Engineer: How does a small binder grip a surface where greasy side chains lie scattered among acids and amides? The target is a type 1 periplasmic binding fold superfamily protein from Bacteroidota, possibly just one domain, and the design is a 66-residue minibinder.

Target: MKMYYFTATKWAFGAIALSLFSLTGCDKHDHTSEENITRVELKLNGTGFSQTVAALETNGDGIWDSIGEITIPVGVSPILCEVFVYDETQTPTLNLTAEIIQESAEHLFTYQVSGANLTITPIDSDGNGGPLGRNTNWEPGAASNGTVQIKLYHEPSNKSNPSDPGGEVDFDITFPVKIQ

Starting binder: QSAAEEFVKEVAEEDDGKEYEDLNGKKITLTELAKELKEKQSSEGMSDEQFIADYEAVKEYLEQRQ

Predicted structure:
């Protein structure tokens, strides 16, 4: 069973509305700064190859409504992959990728390949010399079919153990992969 | 000169000096943001396209939060 796709719920806050709440004398701590991840995009680029694949969660219920297929040609290497993350429940759409870039020490992406002849290697780091995994090198092998499970962890306690780094799972997506 | 270096030049030429507050409370201009991300791109070996995309993502976020 998948544990989480989104752990954050949008709270009834609104930065503008908070100003009005101050006038009402509320004494509780405000906790309405949560965002919802509704789109995860993979941008893959190699020599003569470019693809964008997305997973969409359009109603905020924590279930992916659409997951695109990653299709990689045999013989293209290296392929560079970059992950972008969005909250489309906001107007305009909020590009959450900026939070990951600026708070990289608090985030970890992990990749688990199954069934496909594909090797994925992180090429970036957080600002403290630890891993991040938002940018990866993909090396396809022979034609095959499989999956890549991609997880984003928030506040992992042990980045050295990517199979169980701790913290909260911000998203967990299994993308189908075809190498042909 | 790389596409990333040309991009930083273009940002600097268009920058009006407006300061944004980043997530750590630091005040930066768009020129400073581009230069910081360019240094990160160089140290980590990111592509010019990844650098430009990262700049646009952070700029968009900062503009929306101001």
């Amino acid at each position: 069973m998948k544990m989480y796709y989104f752990t954050a719920t949008k709270w009834a806050f609104g930065a503008i509305a908070l100003s009005l709440f101050s006038l009402t004398g509320c004494d509780k701590h405000d906790h309405t700064s949560e965002e919802n991840i509704t789109r995860v995009e993979l941008k893959l680029n190699g020599t003569g190859f470019s693809q964008t694949v997305a997973a969409l969660e359009t109603n905020g219920d924590g279930i992916w409504d659409s997951i695109g297929e990653i299709t990689i040609p045999v013989g293209v290497s290296p392929i560079l992959c970059e992950v972008f993350v969005y909250d489309e429940t906001q107007t305009p759409t909020l590009n959450l990728t900026a939070e990951i870039i600026q708070e990289s020490a608090e985030h970890l992406f992990t990749y688990q390949v199954s069934g496909a002849n594909l090797t994925i290697t992180p090429i970036d780091s957080d600002g403290n010399g630890g891993p991040l995994g938002r940018n990866t090198n993909w090396e396809p092998g022979a034609a095959s079919n499989g999956t890549v499970q991609i997880k984003l962890y928030h506040e992992p306690s042990n980045k050295s153990n990517p199979s169980d780094p701790g913290g909260e799972v911000d998203f967990d997506i299994t993308f189908p992969v075809k190498i042909q | 000169q790389s596409a990333a270096e040309e991009f930083v030049k273009e940002v600097a030429e268009e920058d009006d000096g407006k300061e944004y507050e980043d997530l750590n409370g630091k005040k930066i201009t768009l020129t400073e943001l581009a230069k910081e991300l360019k240094e990160k791109q160089s140290s980590e070996g990111m592509s010019d396209e990844q650098f430009i995309a990262d700049y646009e993502a952070v700029k968009e976020y900062l503009e929306q939060r101001q």

Analyst: It has to cover the nonpolar patches while leaving the polar groups with partners. Every structure and binding outcome here comes from computational prediction, not measurement.

Engineer: Is the predicted effect of E44F with R65Q positive, negative or null?

Analyst: Strongly negative. In the starting design, the binder's loop residue Glu44 hydrogen-bonds to target Ser125, and Arg65 in helix 3 forms a salt bridge with target Glu35. Phenylalanine cannot make that hydrogen bond and glutamine lacks the charge, so either loss may matter. The variant has no reliable placement on the target.

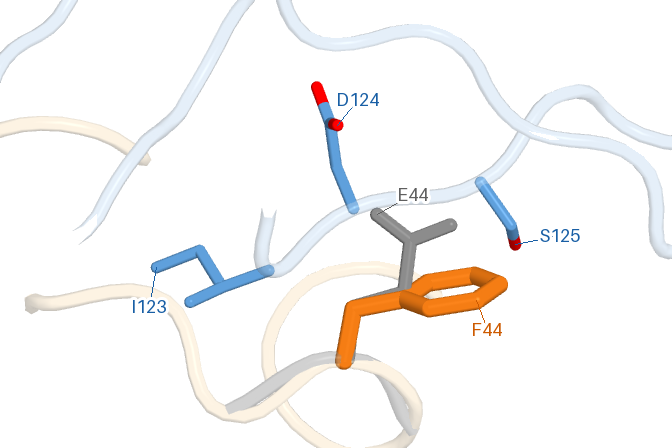
E44F overlaid on the earlier pose near Ile123, Asp124 and Ser125, with the old side chain gray, the new one orange and target residues blue. These views use one predicted model apiece and draw its polar contacts as dashes; the description keeps to bonds found in a majority of the models.

Engineer: Were the binder to carry E44K and A53F, how would it fare?

Analyst: Likely far worse, again without a dependable pose. Lysine reverses the charge beside target Ser125. Ala53, in helix 3, rests against target Phe84, where an added ring may not fit.

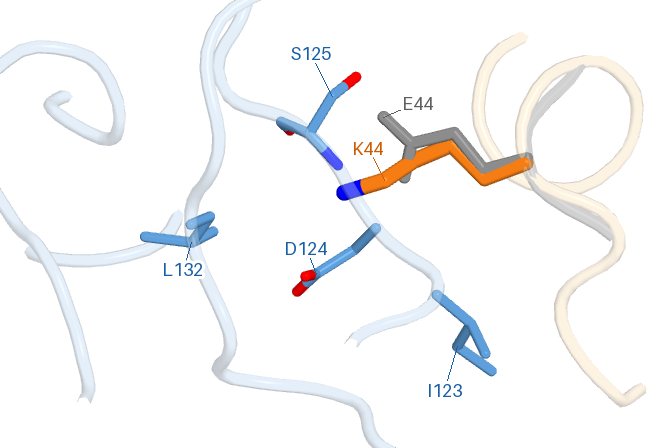
E44K overlaid on the earlier pose near target Asp124 and Ser125.

Engineer: Rank L23I with V58T against the starting design.

Analyst: The start is predicted to bind much more strongly. Its loop residue Leu23 lies against target Glu99, Gln102 and Glu103, while Val58 in helix 3 covers target Ala98 and Ile101. The variant's position is uncertain, but a threonine hydroxyl plausibly suits that greasy patch poorly.

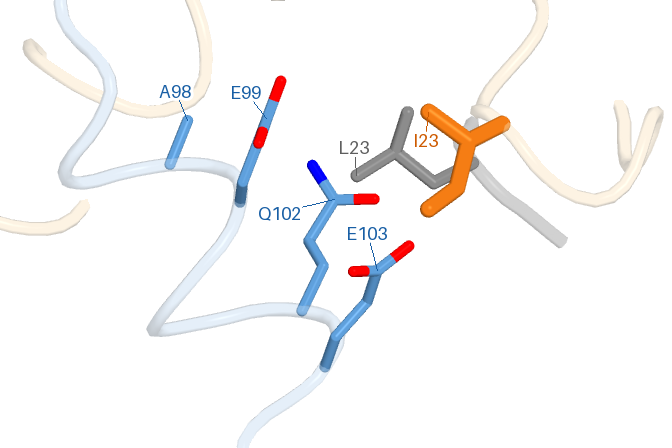
L23I overlaid on the earlier pose near target Glu99, Gln102 and Glu103.

Engineer: Is S47R with D54K an upgrade or a downgrade?

Analyst: A predicted downgrade, with no trustworthy pose. Loop residue Ser47 only grazes target Leu80. Asp54 in helix 3 sits near target Glu82 but forms a salt bridge with target Arg134. Lysine would relieve one repulsion and create another, perhaps a poor trade.

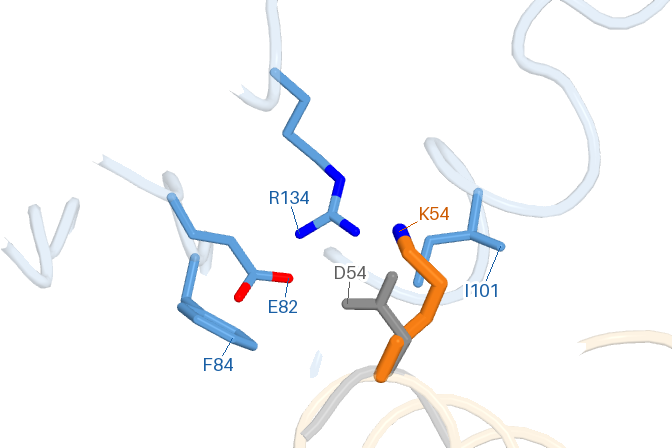
D54K overlaid on the earlier pose near target Glu82, Ile101 and Arg134.

Engineer: What effect do L23E and E60T have?

Analyst: A negative one is predicted, and the placement is unresolved. Glu23 would bring an acid toward target Glu99 and Glu103. The shorter Thr60 might miss the hydrogen bond that Glu60, in helix 3, makes to target Asn95.

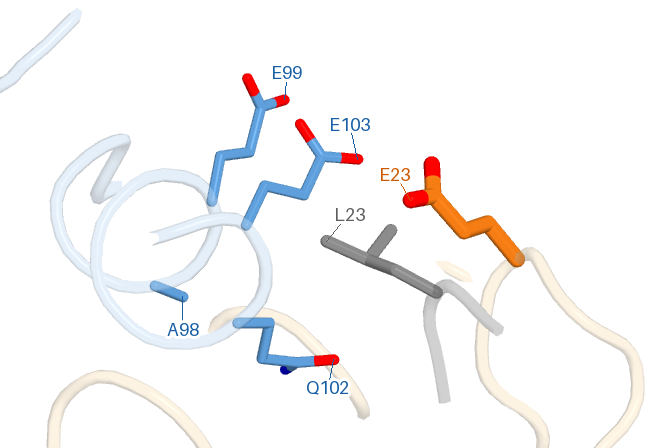
L23E overlaid on the earlier pose near target Glu99, Gln102 and Glu103.

Engineer: How would the binder fare with Y61G and R65N?

Analyst: Likely far better, and this candidate becomes the current lead. Tyr61 in helix 3 covered target Leu94, Ala98 and Glu99, whereas glycine just brushes Asn95 and Ala98. Asn65 gives up the Glu35 salt bridge, settles against target Leu94 and Asn95, and hydrogen-bonds to the latter's backbone.

The binder shifts, loosening Leu23 from target Gln102 and Glu103. Its Asn24 now bonds to Glu103, Glu44 bonds to the Gly129 backbone, and Met46 meets Asp124. Less bulk may let the helix seat better, though neither substitution is isolated.

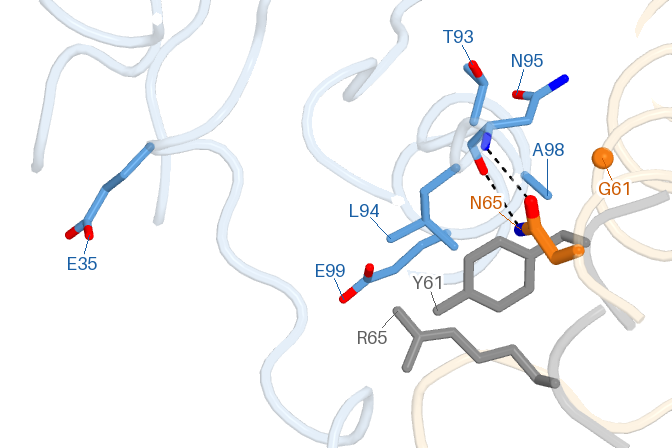
Y61G and R65N near target Leu94, Asn95, Ala98 and Glu99.

Engineer: Which binds more strongly, the current lead or its Q50A, Q64E variant?

Analyst: The variant appears stronger in the prediction, so both substitutions carry forward. In helix 3, Gln50 touched target Ile123, while Ala50 nestles against Ile123, Asp124 and Asn135, suggesting a closer fit. Glu64 keeps the glutamine's hydrogen bond to target Asn95. The binder's Ala53 gains a backbone hydrogen bond to Arg134, and Lys40 switches its bond from the backbone of Ser125 to that of Ile101. Binder Asp54 does come near target Asp124, a like charge.

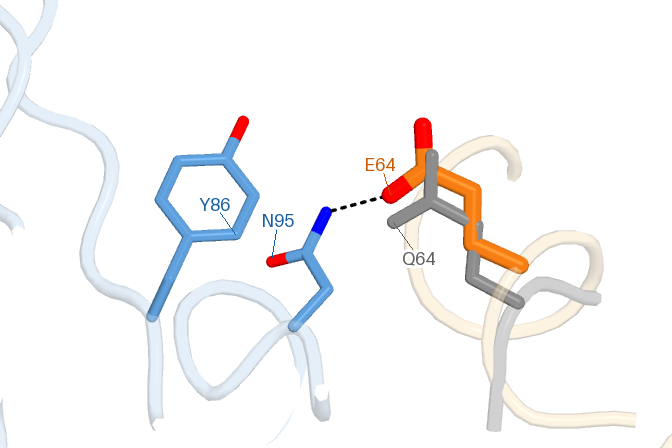
Q64E near target Tyr86 and Asn95.

Engineer: Is I28L with E49Q an upgrade or a downgrade?

Analyst: A sideways move by prediction, so the lead stays. The pose shifts, and strand position 28 goes from no steady contact to skimming target Gln102. Gln49 in helix 3 leans on target Leu80 as glutamate did, so charge seems unimportant there.

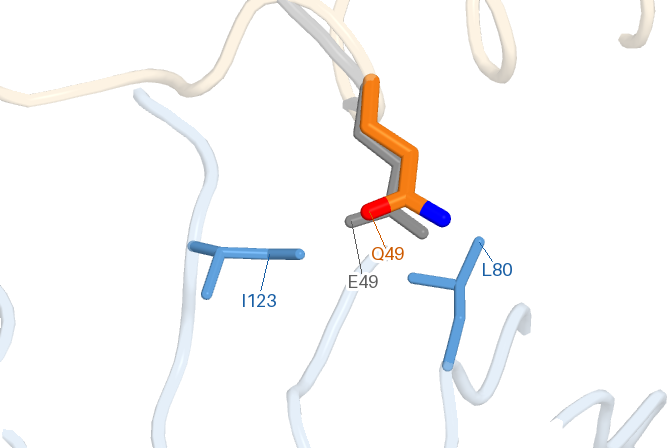
E49Q near target Leu80 and Ile123.

Engineer: Is the effect of L23V with A53S positive, negative or null?

Analyst: About null in the prediction, and neither is kept. Valine retains target Glu99 but loses Leu94. Serine adds hydrogen bonds to target Glu82, Arg134 and Asn135, while the binder's Asn24 loses Glu103 and Ala57 leaves Phe84. Those losses, or the cost of stripping water from polar groups, may cancel the gain.

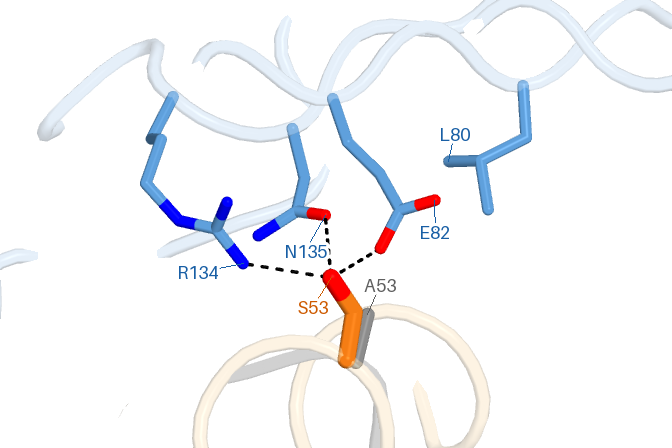
A53S near target Glu82, Arg134 and Asn135.

Engineer: Suppose the binder carries L23V and K59A.

Analyst: It likely fares far worse. The binder moves, taking residue 23 from target Leu94 and Glu99 over to Leu80. Position 59 in helix 3 has no steady target contact before or after, so contacts do not explain the move.

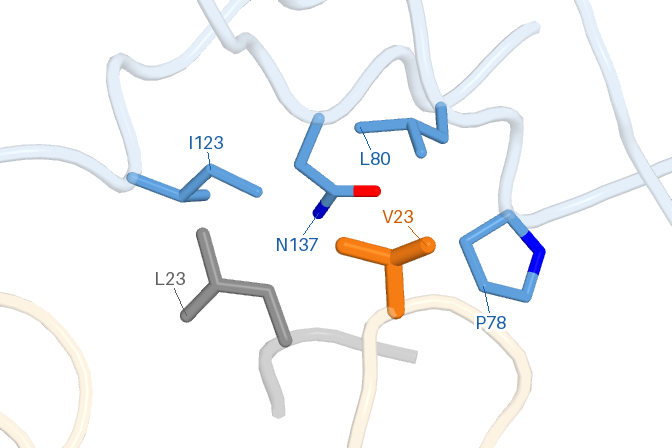
L23V near target Leu80 and Ile123, with the old binder overlaid on the new pose.

Engineer: Rank L23V with L37Y against the current lead.

Analyst: The lead is predicted to bind more strongly. Leu37 in helix 2 only skirted target Ile101, and tyrosine presses against it. Val23 now meets target Ala98, Glu99 and Gln102. The pose shifts and binder Lys40 loses Ile101 and Gly127, so the ring may be displacing its neighbors.

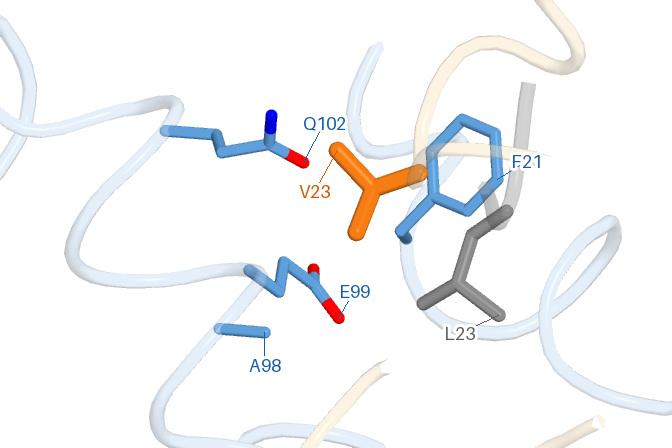
L23V near target Ala98, Glu99 and Gln102, with the old binder overlaid on the new pose.

Engineer: Upgrade or downgrade for L37Y with K59A?

Analyst: A large predicted downgrade, without a credible pose. Tyrosine may again crowd the area by target Ile101. Both candidates containing K59A fall steeply, hinting that Lys59 supports the binder indirectly, though it is never changed alone.

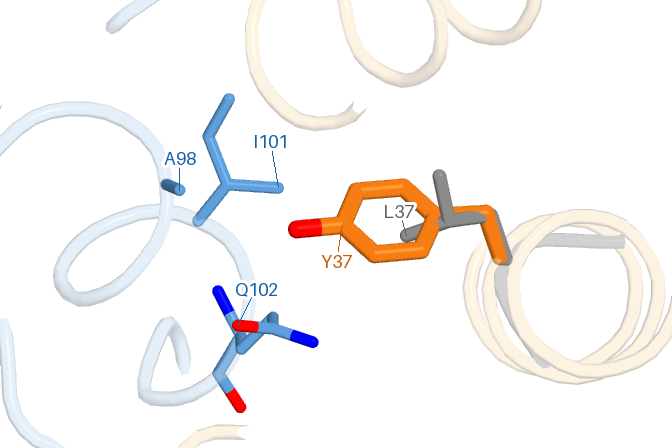
L37Y overlaid on the earlier pose near target Ala98, Ile101 and Gln102.

Engineer: What is the effect of Q1M with L23V?

Analyst: Essentially null, as predicted, so the lead stands. Neither residue at the binder's N terminus engages the target steadily. In a shifted pose, Val23 trades target Leu94 for Ala98 and Gln102. The Asn24 bond to target Glu103 disappears, so it looks dispensable.

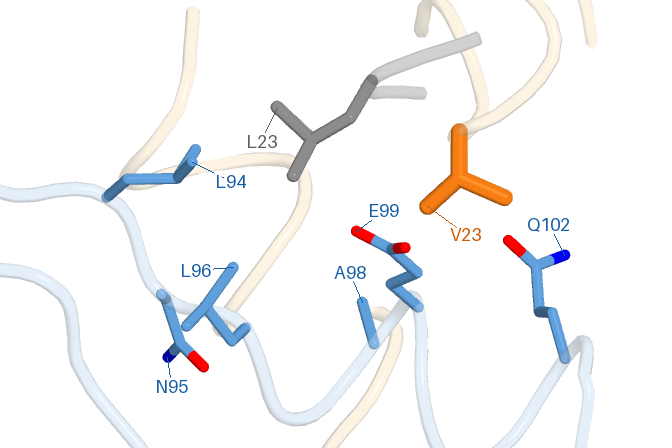
L23V near target Leu94, Ala98, Glu99 and Gln102.

Engineer: How would a binder with D22E and G61R fare?

Analyst: Likely far worse, with no well-defined placement. Strand residue Asp22 has only glancing contact with target Gln102. Arginine restores bulk where Gly61 faces target Asn95 and Ala98, which fits the idea that this position needs clearance, though Glu22 may contribute.

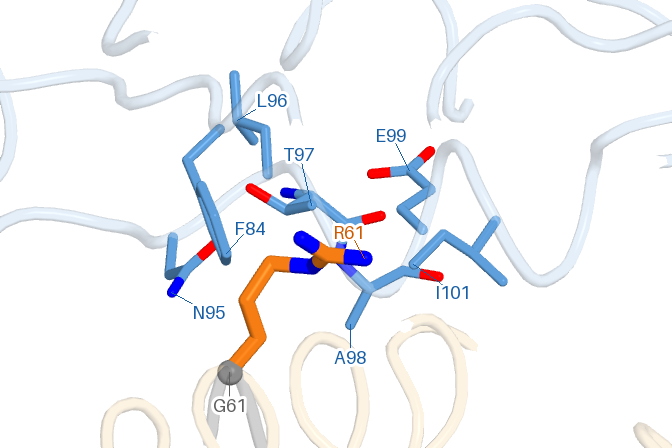
G61R overlaid on the earlier pose near target Asn95, Ala98 and Glu99.

Engineer: Rank L23V with E49Q against the current lead.

Analyst: They look equivalent in predicted binding, and the lead is unchanged. Val23 again swaps target Leu94 for Ala98 and Gln102, and Gln49 keeps Leu80. Valine thus seems tolerated, pointing suspicion at its partners in the weaker candidates.

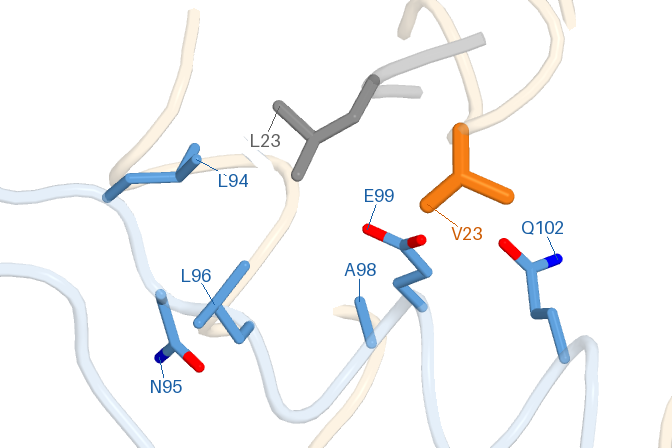
L23V beside target Leu94, Ala98, Glu99 and Gln102.

Engineer: Is D22S with N65D an upgrade or a downgrade?

Analyst: A large predicted downgrade. Ser22 loses the faint contact with target Gln102. Asp65 loses the hydrogen bond to the target's Asn95 backbone and scarcely reaches Leu94, and the pose shifts. Asparagine's amide can donate a hydrogen bond whereas a carboxylate cannot, a plausible but unisolated cause.

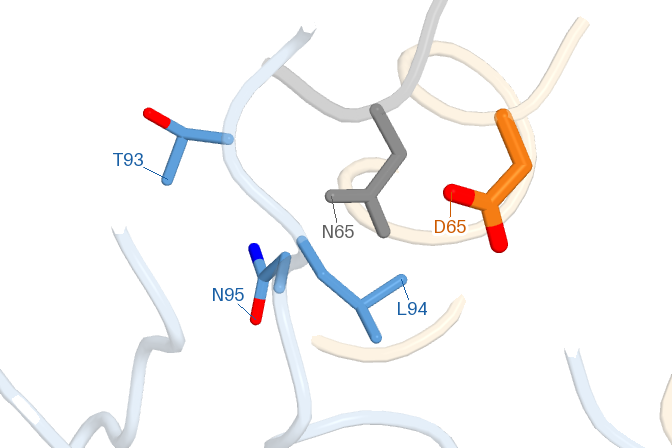
N65D near target Thr93, Leu94 and Asn95.

Engineer: Which design comes out best overall?

Analyst: The one carrying Q50A, Y61G, Q64E and R65N. It is predicted to bind far better than the start, with a confidently modelled interface.

Final binder: QSAAEEFVKEVAEEDDGKEYEDLNGKKITLTELAKELKEKQSSEGMSDEAFIADYEAVKEGLEENQ

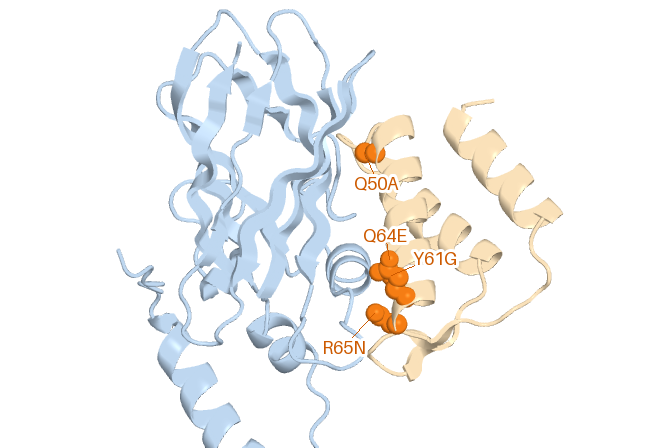
The final complex, with the target pale blue, the binder pale orange and the side chains that differ from the start as orange spheres.

Engineer: So what does this target want from a binder?

Analyst: The predictions favor a closely seated helix 3 with small residues: Ala50 by target Ile123, alanine or serine at 53 by Glu82, Ala57 on Phe84, and Gly61 facing Asn95 and Ala98. Nonpolar Val58 covers target Ala98 and Ile101, Asp54 pairs with Arg134, and Glu64 and Asn65 hydrogen-bond to Asn95. Around that helix, leucine or valine at 23 meets target Glu99, Lys40 bonds to the Ile101 backbone, and position 49 accepts an acid or an amide.

Since every candidate pairs substitutions, the cautions are inferences. The predictions disfavor bulk at 37, 53 and 61, positive charge at 54, acids at 23 and 65, a polar group at 58, and replacing Glu44 or Lys59.